Student: A histidine in a loop stands out beside the helices that form this site on YbeY, an endoribonuclease from Actinomycetes.

The target sequence is MTEVINETDYEIDGAEFAALADHVLTNMHVATDAELNILFIDPKPMEDLHIRWLDLPGPTDVMSFPMDELRPGTADRPTPTGTLGDICICPQVAEQQAKDAGHTTVEEMLMLATHGMLHLLGYDHAEEDEKKEMFALQRTLLLTFLATR

The 94-residue minibinder starts as GEDEDEEIEERVEEILELMIELIEVEEDDDDPEEYEDLMEELVDIFKDFLDDIDEDVIYIMIEFFFNLLKDGDEDTFRKALEWFLRDYNREDFR

In silico complex, binder last:
Amino acid sequence: MTEVINETDYEIDGAEFAALADHVLTNMHVATDAELNILFIDPKPMEDLHIRWLDLPGPTDVMSFPMDELRPGTADRPTPTGTLGDICICPQVAEQQAKDAGHTTVEEMLMLATHGMLHLLGYDHAEEDEKKEMFALQRTLLLTFLATR
Amino acid sequence: GEDEDEEIEERVEEILELMIELIEVEEDDDDPEEYEDLMEELVDIFKDFLDDIDEDVIYIMIEFFFNLLKDGDEDTFRKALEWFLRDYNREDFR
């Protein structure tokens, strides 16, 4: 079950982000009733998390906090339900990034949420092969979601 | 341009035709070798059309559009797939 919590002054369509989560989990063959929280927070709370958990200064665009360390399943063997974790997104940082990239702020935040969910599912981009796979999958999931919207 | 639009439309119809066959083979459940052959054709078309994409990602694409066709109609499928193919290859996408 995906819960969307907005602690900012930005307008956030929580139903859209919950639908995105259902889309990602369905296509990665994870039980869609797995527990996931997507939190939208201001820069100061994001900076506090960034320092506390990664020992890095400044707010960042997205942070992911895995719980049960669920992994993608297959059609024959879907991953059973559990607690996926939390995703924190900073809309103010996303807005600045969206301007630089030529996207809308909402498109950027949808991308960041997708990115965060793949991190919770064990994907990483520390190495070039991992990076290529993760970003191709991220684009596929985002574009298939948008194609049916 | 016009050449790209025609190529995308041609590929959409080619993929649709194969997906309809795949649905029929799946429903009959009497020729698993034909199912596998159709899947291989679909994989080849996506690989030829898209930049060097991991097959695991292509299987996710195929499964998504296959289910979209099964649960909906051909018009919905065409619009979604055309949009997807056009946007996927648009611009430098790292």
């Amino acid at each position: 079950m995906t819960e969307v919590i907005n602690e900012t002054d930005y307008e956030i369509d929580g139903a859209e982000f919950a639908a995105l989560a259902d889309h990602v989990l369905t296509n990665m063959h994870v039980a869609t009733d797995a527990e996931l929280n997507i939190l939208f927070i201001d820069p100061k709370p994001m900076e506090d998390l960034h320092i506390r958990w990664l020992d890095l200064p400044g707010p960042t665009d997205v942070m992911s906090f895995p719980m049960d360390e669920l992994r993608p399943g297959t059609a024959d063997r879907p991953t059973p339900t559990g607690t996926l974790g939390d995703i924190c997104i900073c809309p103010q940082v996303a807005e600045q990034q969206a301007k630089d990239a030529g996207h809308t702020t909402v498109e950027e935040m949808l991308m960041l949420a997708t990115h965060g969910m793949l991190h919770l599912l064990g994907y990483d981009h520390a190495e070039e092969d991992e990076k290529k796979e993760m970003f191709a999958l991220q684009r596929t999931l985002l574009l298939t979601f948008l194609a049916t919207r | 341009g016009e050449d790209e639009d025609e190529e995308i439309e041609e590929r959409v119809e080619e993929i649709l035709e194969l997906m309809i066959e795949l649905i029929e083979v799946e429903e009959d459940d009497d020729d698993p070798e034909e199912y596998e052959d159709l899947m291989e054709e679909l994989v080849d078309i996506f690989k030829d059309f898209l930049d060097d994409i991991d097959e695991d990602v292509i299987y996710i694409m195929i499964e998504f559009f296959f289910n979209l066709l099964k649960d909906g109609d051909e018009d919905t499928f065409r619009k979604a797939l055309e949009w997807f193919l056009r946007d996927y290859n648009r611009e430098d996408f790292r």

Tutor: That histidine is the target's H29, which hydrogen-bonds to the binder's E63. The binder meets the site mainly through its third and fourth helices. All structures and binding outcomes here are computational estimates, and none has been measured.

Student: Are F to L at position 65 and F to L at position 93 of the binder deleterious together?

Tutor: Yes, severely so in the prediction, with no reliable pose. F65 rests against target T144, while loop residue F93 only grazes F135 and R139. Leucine may fill less space than those rings.

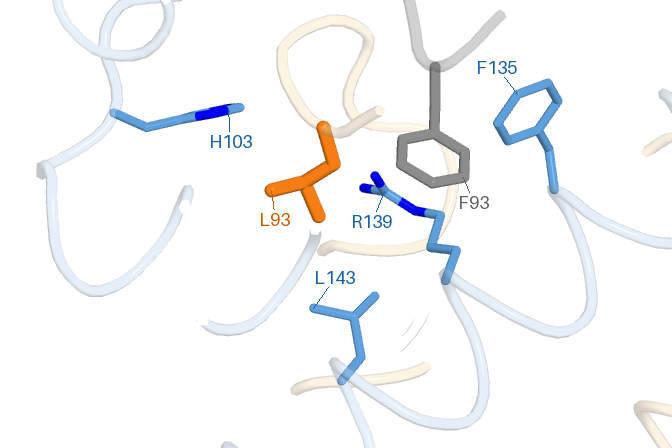
F to L at position 93, overlaid on the earlier pose near target H103, F135, R139 and L143, with the old side chain gray, the new orange and target residues blue. Only one of the repeated predictions is pictured each time, with dashes for its possible hydrogen bonds; the text follows the consensus of the predictions, so the two can differ.

Student: Suppose D to E at position 52 and L to M at position 68 were present. Would binding be poorer?

Tutor: Yes, far poorer as modelled, and the placement becomes uncertain. D52 forms a salt bridge with target K132, and L68 touches target T148. Both substitutions are conservative, so reach or shape may matter.

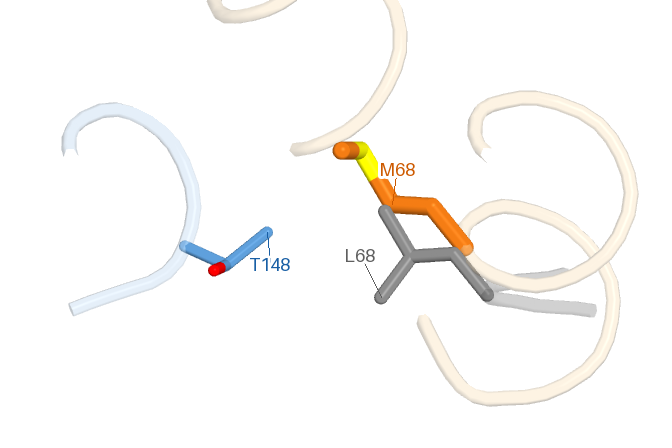
L to M at position 68, beside target T148.

Student: Any penalty from F to Y at position 64 with F to I at position 93?

Tutor: A large predicted penalty, without a dependable pose. F64 lies against target H23, T144 and T148, where an added hydroxyl might not fit, though losing the ring at 93 could also contribute.

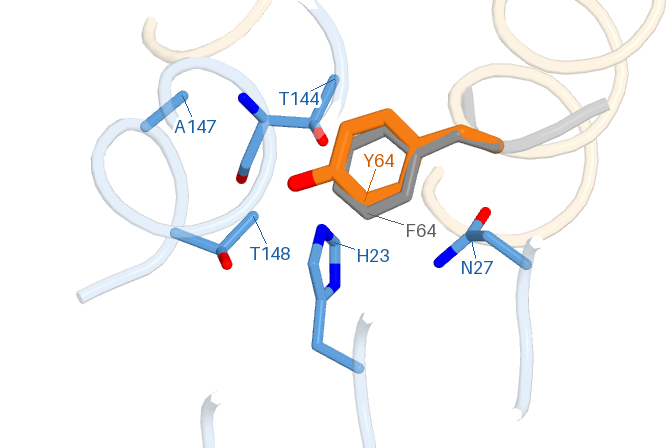
F to Y at position 64, overlaid on the earlier pose near target H23, T144 and T148.

Student: Would you keep or drop I to V at position 53 with D to S at position 54?

Tutor: Keep it; predicted binding improves, making this the running best. In the binder's loop, D54 puts a negative charge near target E133. Neutral S54 instead hydrogen-bonds to E133, including a backbone bond, and V53 brushes it too. Relieving repulsion plausibly helps, though neither substitution is isolated. The pose also shifts: binder D56 moves away from E133, I60 reaches target L137, and F64 settles among target N27, M28, L137, T140 and L141.

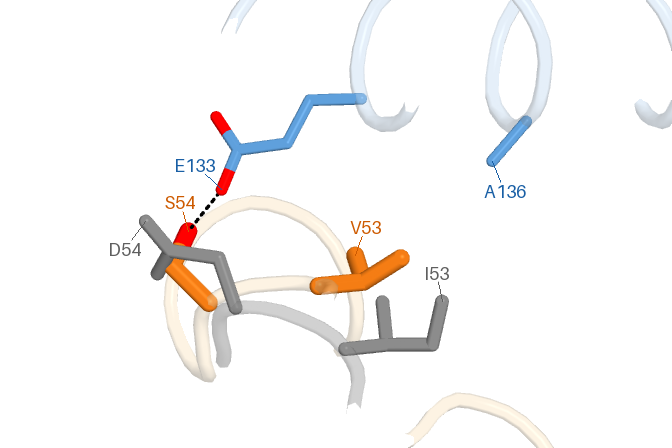
D to S at position 54 and I to V at position 53 near target E133 and A136, with the old binder overlaid on the new pose.

Student: Do F to Y at position 64 and A to V at position 80 weaken that interaction?

Tutor: Yes, greatly in the model, leaving no trustworthy pose. F64's partly greasy surroundings may disfavor a hydroxyl, and A80 sits against target T144, where valine's branches could crowd.

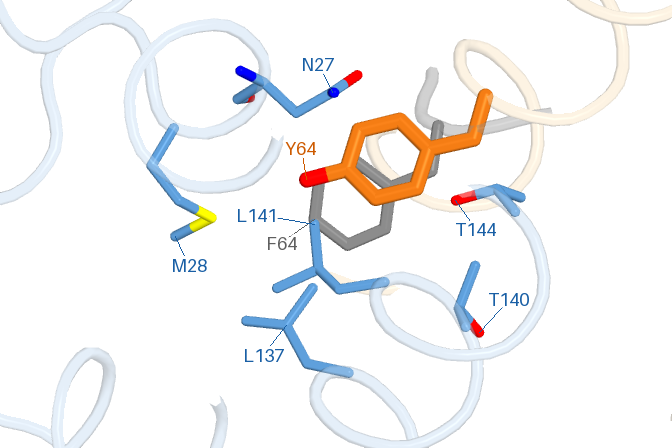
F to Y at position 64, among target N27, M28, L137, T140 and L141.

Student: Is T to A at position 76 with A to F at position 80 expected to keep, gain or lose binding?

Tutor: Likely to lose a great deal, with no settled pose. Alanine shortens the side chain touching target A147 and T148, while phenylalanine adds considerable bulk facing T144.

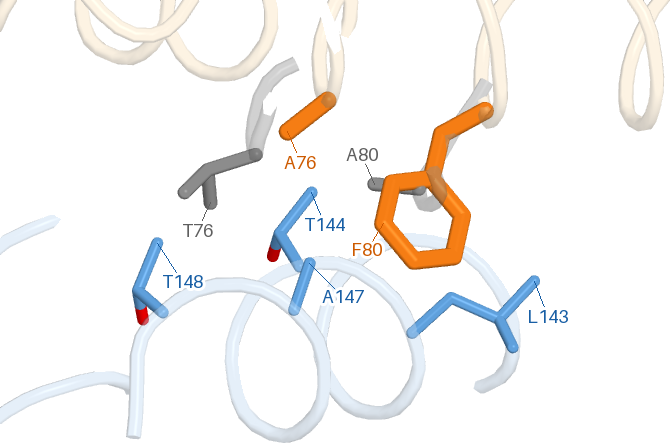
A to F at position 80 and T to A at position 76, near target T144, A147 and T148.

Student: Are M to I at position 61 and T to Y at position 76 deleterious?

Tutor: No, they are predicted to be advantageous, and both carry forward into the running best. M61 touches only target A136, whereas branched I61 also reaches T140. Y76 keeps the contacts with target A147 and T148, perhaps covering them more broadly. Binder E63 also nestles against target H29, although F84 loses its hold on L143. Either substitution could be responsible.

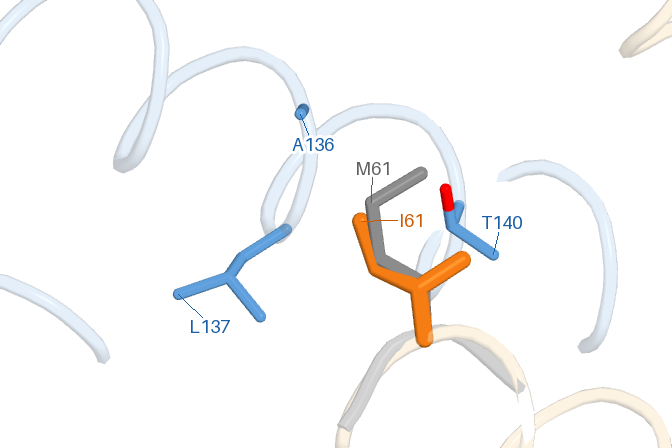
M to I at position 61, near target A136, L137 and T140.

Student: Suppose we had L to F at position 68 and Y to M at position 88. A poorer binder?

Tutor: Yes, a poorer one by prediction. F68 spreads from target T144 to A147 and T148, and M88 meets F135, A136 and R139, where tyrosine only skims A136. But the binder's D52 loses its salt bridge to K132, and its N67 loses a hydrogen bond to target N27. The extra packing may not repay those losses.

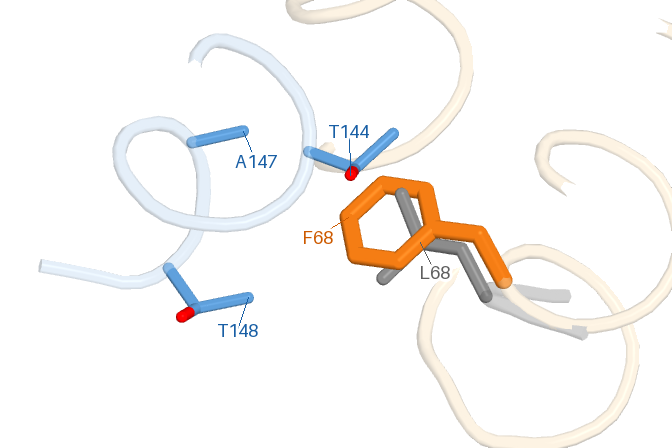
L to F at position 68, beside target T144, A147 and T148.

Student: Any penalty from L to F at position 68 with A to V at position 80?

Tutor: A heavy one is computed, and the pose becomes unreliable. Both positions face target T144. Since F68 retains a pose when paired with M88, suspicion falls on valine or on the combined bulk.

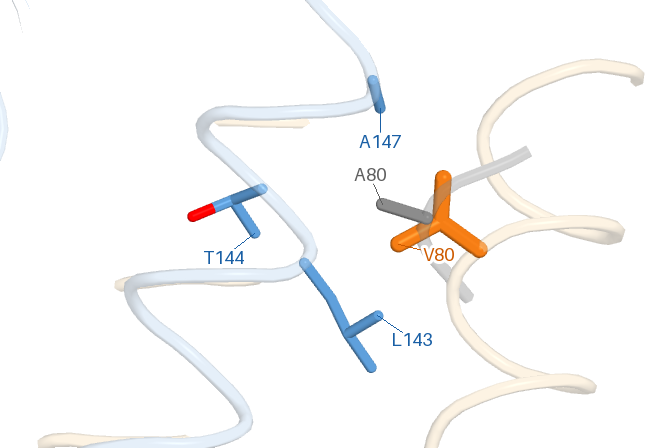
A to V at position 80, near target L143, T144 and A147.

Student: Keep or drop V to M at position 57 with L to M at position 81?

Tutor: Drop it; predicted binding suffers badly. M57 touches target E133 and L137 just as valine does, and position 81 stays out of contact. Elsewhere, binder I60 leaves L137, V53 leaves E133, and E63 loses its hydrogen bond to target H29. A longer side chain may unsettle its neighbors.

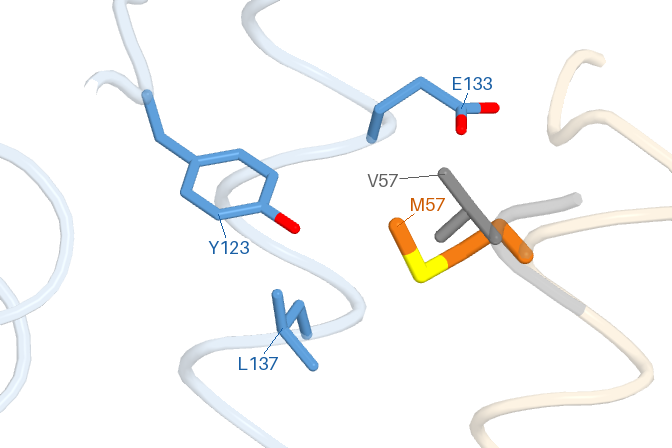
V to M at position 57, near target Y123, E133 and L137.

Student: Do I to M at position 61 and F to N at position 93 weaken the interaction?

Tutor: Yes, sharply in the model. Methionine keeps target A136 but gives up T140, consistent with isoleucine fitting better, and binder V53 loses E133. Position 93 has no lasting target contact either way, so contacts cannot explain any part it plays.

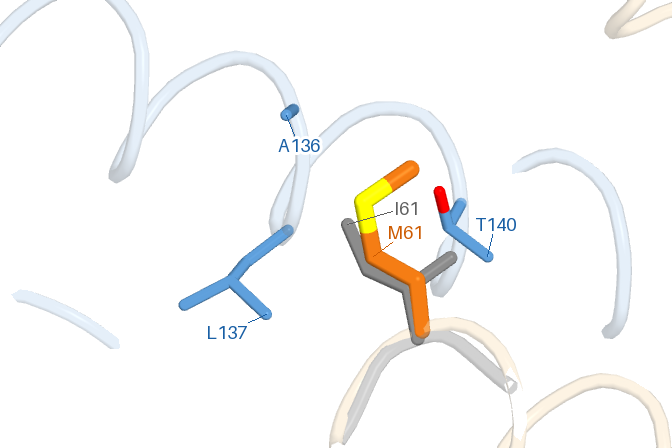
I to M at position 61, near target A136, L137 and T140.

Student: Should V to S at position 53 with N to S at position 67 keep, gain or lose binding?

Tutor: It is expected to lose heavily, with no credible pose. V53 leans on target E133, and N67 hydrogen-bonds to target N27. Serine may offer too little nonpolar surface for the first and too little reach for the second.

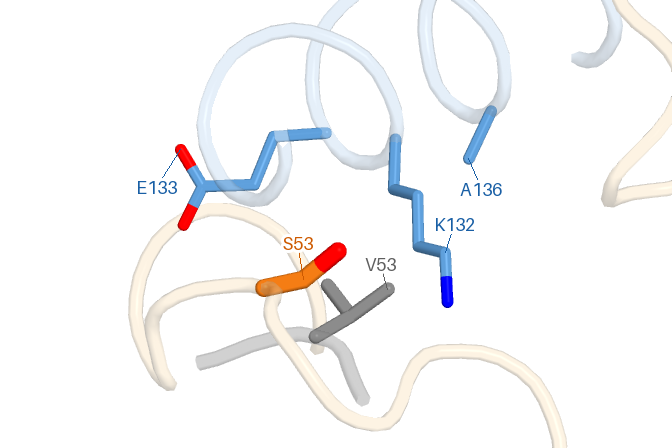
V to S at position 53, near target K132, E133 and A136.

Student: Are F to Q at position 65 and F to N at position 93 deleterious?

Tutor: Yes, strongly in the prediction, and docking is uncertain. F65 covers target T140 and T144, whose methyl groups probably suit a ring better than a polar amide. Again, position 93 clouds the blame.

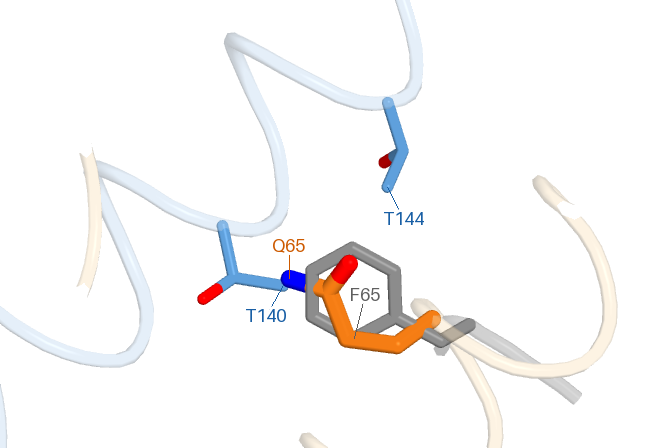
F to Q at position 65, beside target T140 and T144.

Student: Suppose L to Y at position 68 and A to I at position 80 were present. Poorer binding?

Tutor: Yes, much poorer as computed. Y68 trades target T144 for A147 and T148, while I80 touches T144 and A147. Meanwhile binder F65 loses T144, Y76 loses T148, and N67 loses its bond to target N27. The larger residues seem to displace existing contacts.

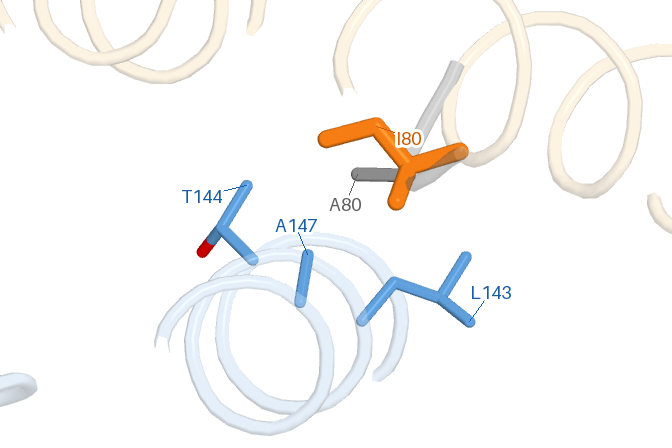
A to I at position 80, near target L143, T144 and A147.

Student: Any penalty from E to Q at position 63 with Y to W at position 88?

Tutor: Yes, a predicted penalty. Glutamine loses both the hydrogen bond and the packing with target H29, suggesting that the histidine prefers a carboxylate. W88, despite its size, loses tyrosine's faint contact with target A136.

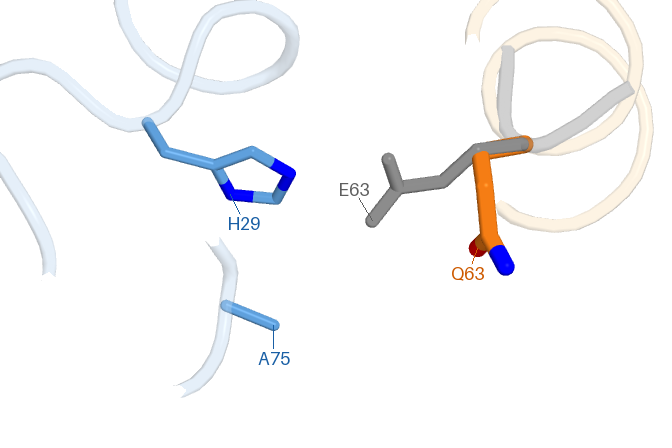
E to Q at position 63, near target H29 and A75.

Student: Keep or drop L to Y at position 50 with F to W at position 84?

Tutor: Drop it; modelled binding suffers. Y50 meets target A136 more firmly than leucine. W84 hydrogen-bonds to T140 and presses on T140 and L143, which phenylalanine only grazes. However, binder D87 exchanges its salt bridge with target R139 for a backbone hydrogen bond, possibly a poor trade.

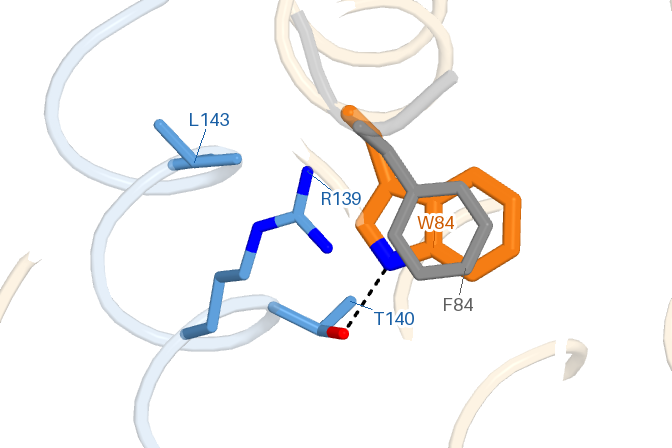
F to W at position 84, near target R139, T140 and L143.

Student: Do V to M at position 57 and F to L at position 65 weaken the interaction?

Tutor: Yes, drastically by prediction, with no dependable placement. This lengthens the side chain against target E133 and L137 and removes the ring over T140 and T144. Each substitution also appears in an earlier poor variant, but never alone.

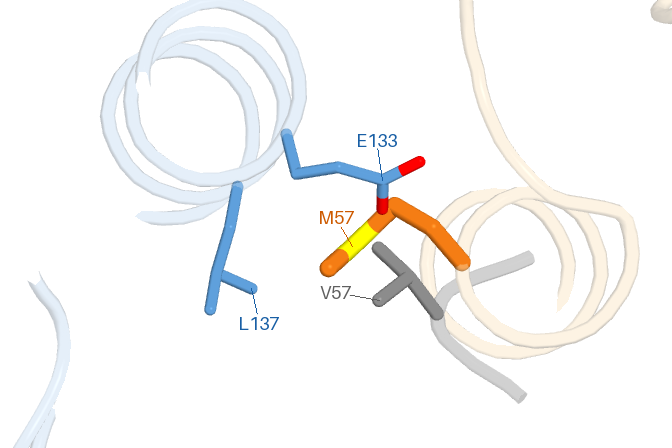
V to M at position 57, beside target E133 and L137.

Student: Is E to I at position 63 with Y to L at position 76 likely to keep, gain or lose binding?

Tutor: Likely to lose a lot. Isoleucine's side chain cannot hydrogen-bond and leaves target H29, while L76 retains target T148 but loses A147.

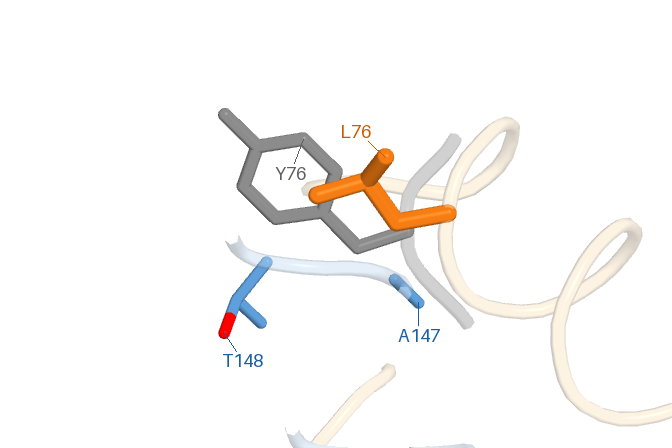
Y to L at position 76, beside target A147 and T148.

Student: Which design is best overall?

Tutor: The one carrying V53, S54, I61 and Y76, which has a confident modelled interface and is predicted to bind far better than the start.

Its sequence is GEDEDEEIEERVEEILELMIELIEVEEDDDDPEEYEDLMEELVDIFKDFLDDVSEDVIYIIIEFFFNLLKDGDEDYFRKALEWFLRDYNREDFR

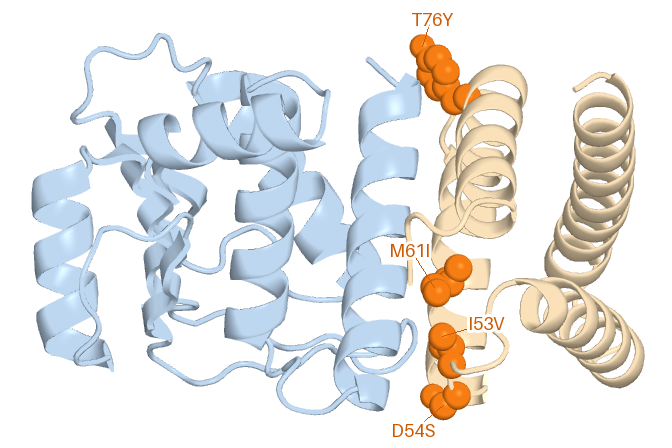
The final complex, with the target pale blue, the binder pale orange and side chains differing from the start as orange spheres.

Student: What does this target want from a binder?

Tutor: The predictions favor a closely fitted nonpolar center, though paired substitutions leave individual preferences tentative. On the binder, that means branched V57, I60 and I61 along the target stretch from E133 to T140, phenylalanines at 64 and 65, and leucine at 68. Small A80 faces target T144, with Y76 and W83 covering the region around A147.

Around that center, the predictions favor pairing binder D52 with target K132, D87 with R139, E63 with H29 and N67 with N27, and placing valine at 53 and a neutral hydrogen-bonding residue at 54 beside target E133. They disfavor a negative charge at 54, methionine at 57, extra bulk at 68 or 80, and added packing that costs an existing salt bridge or hydrogen bond.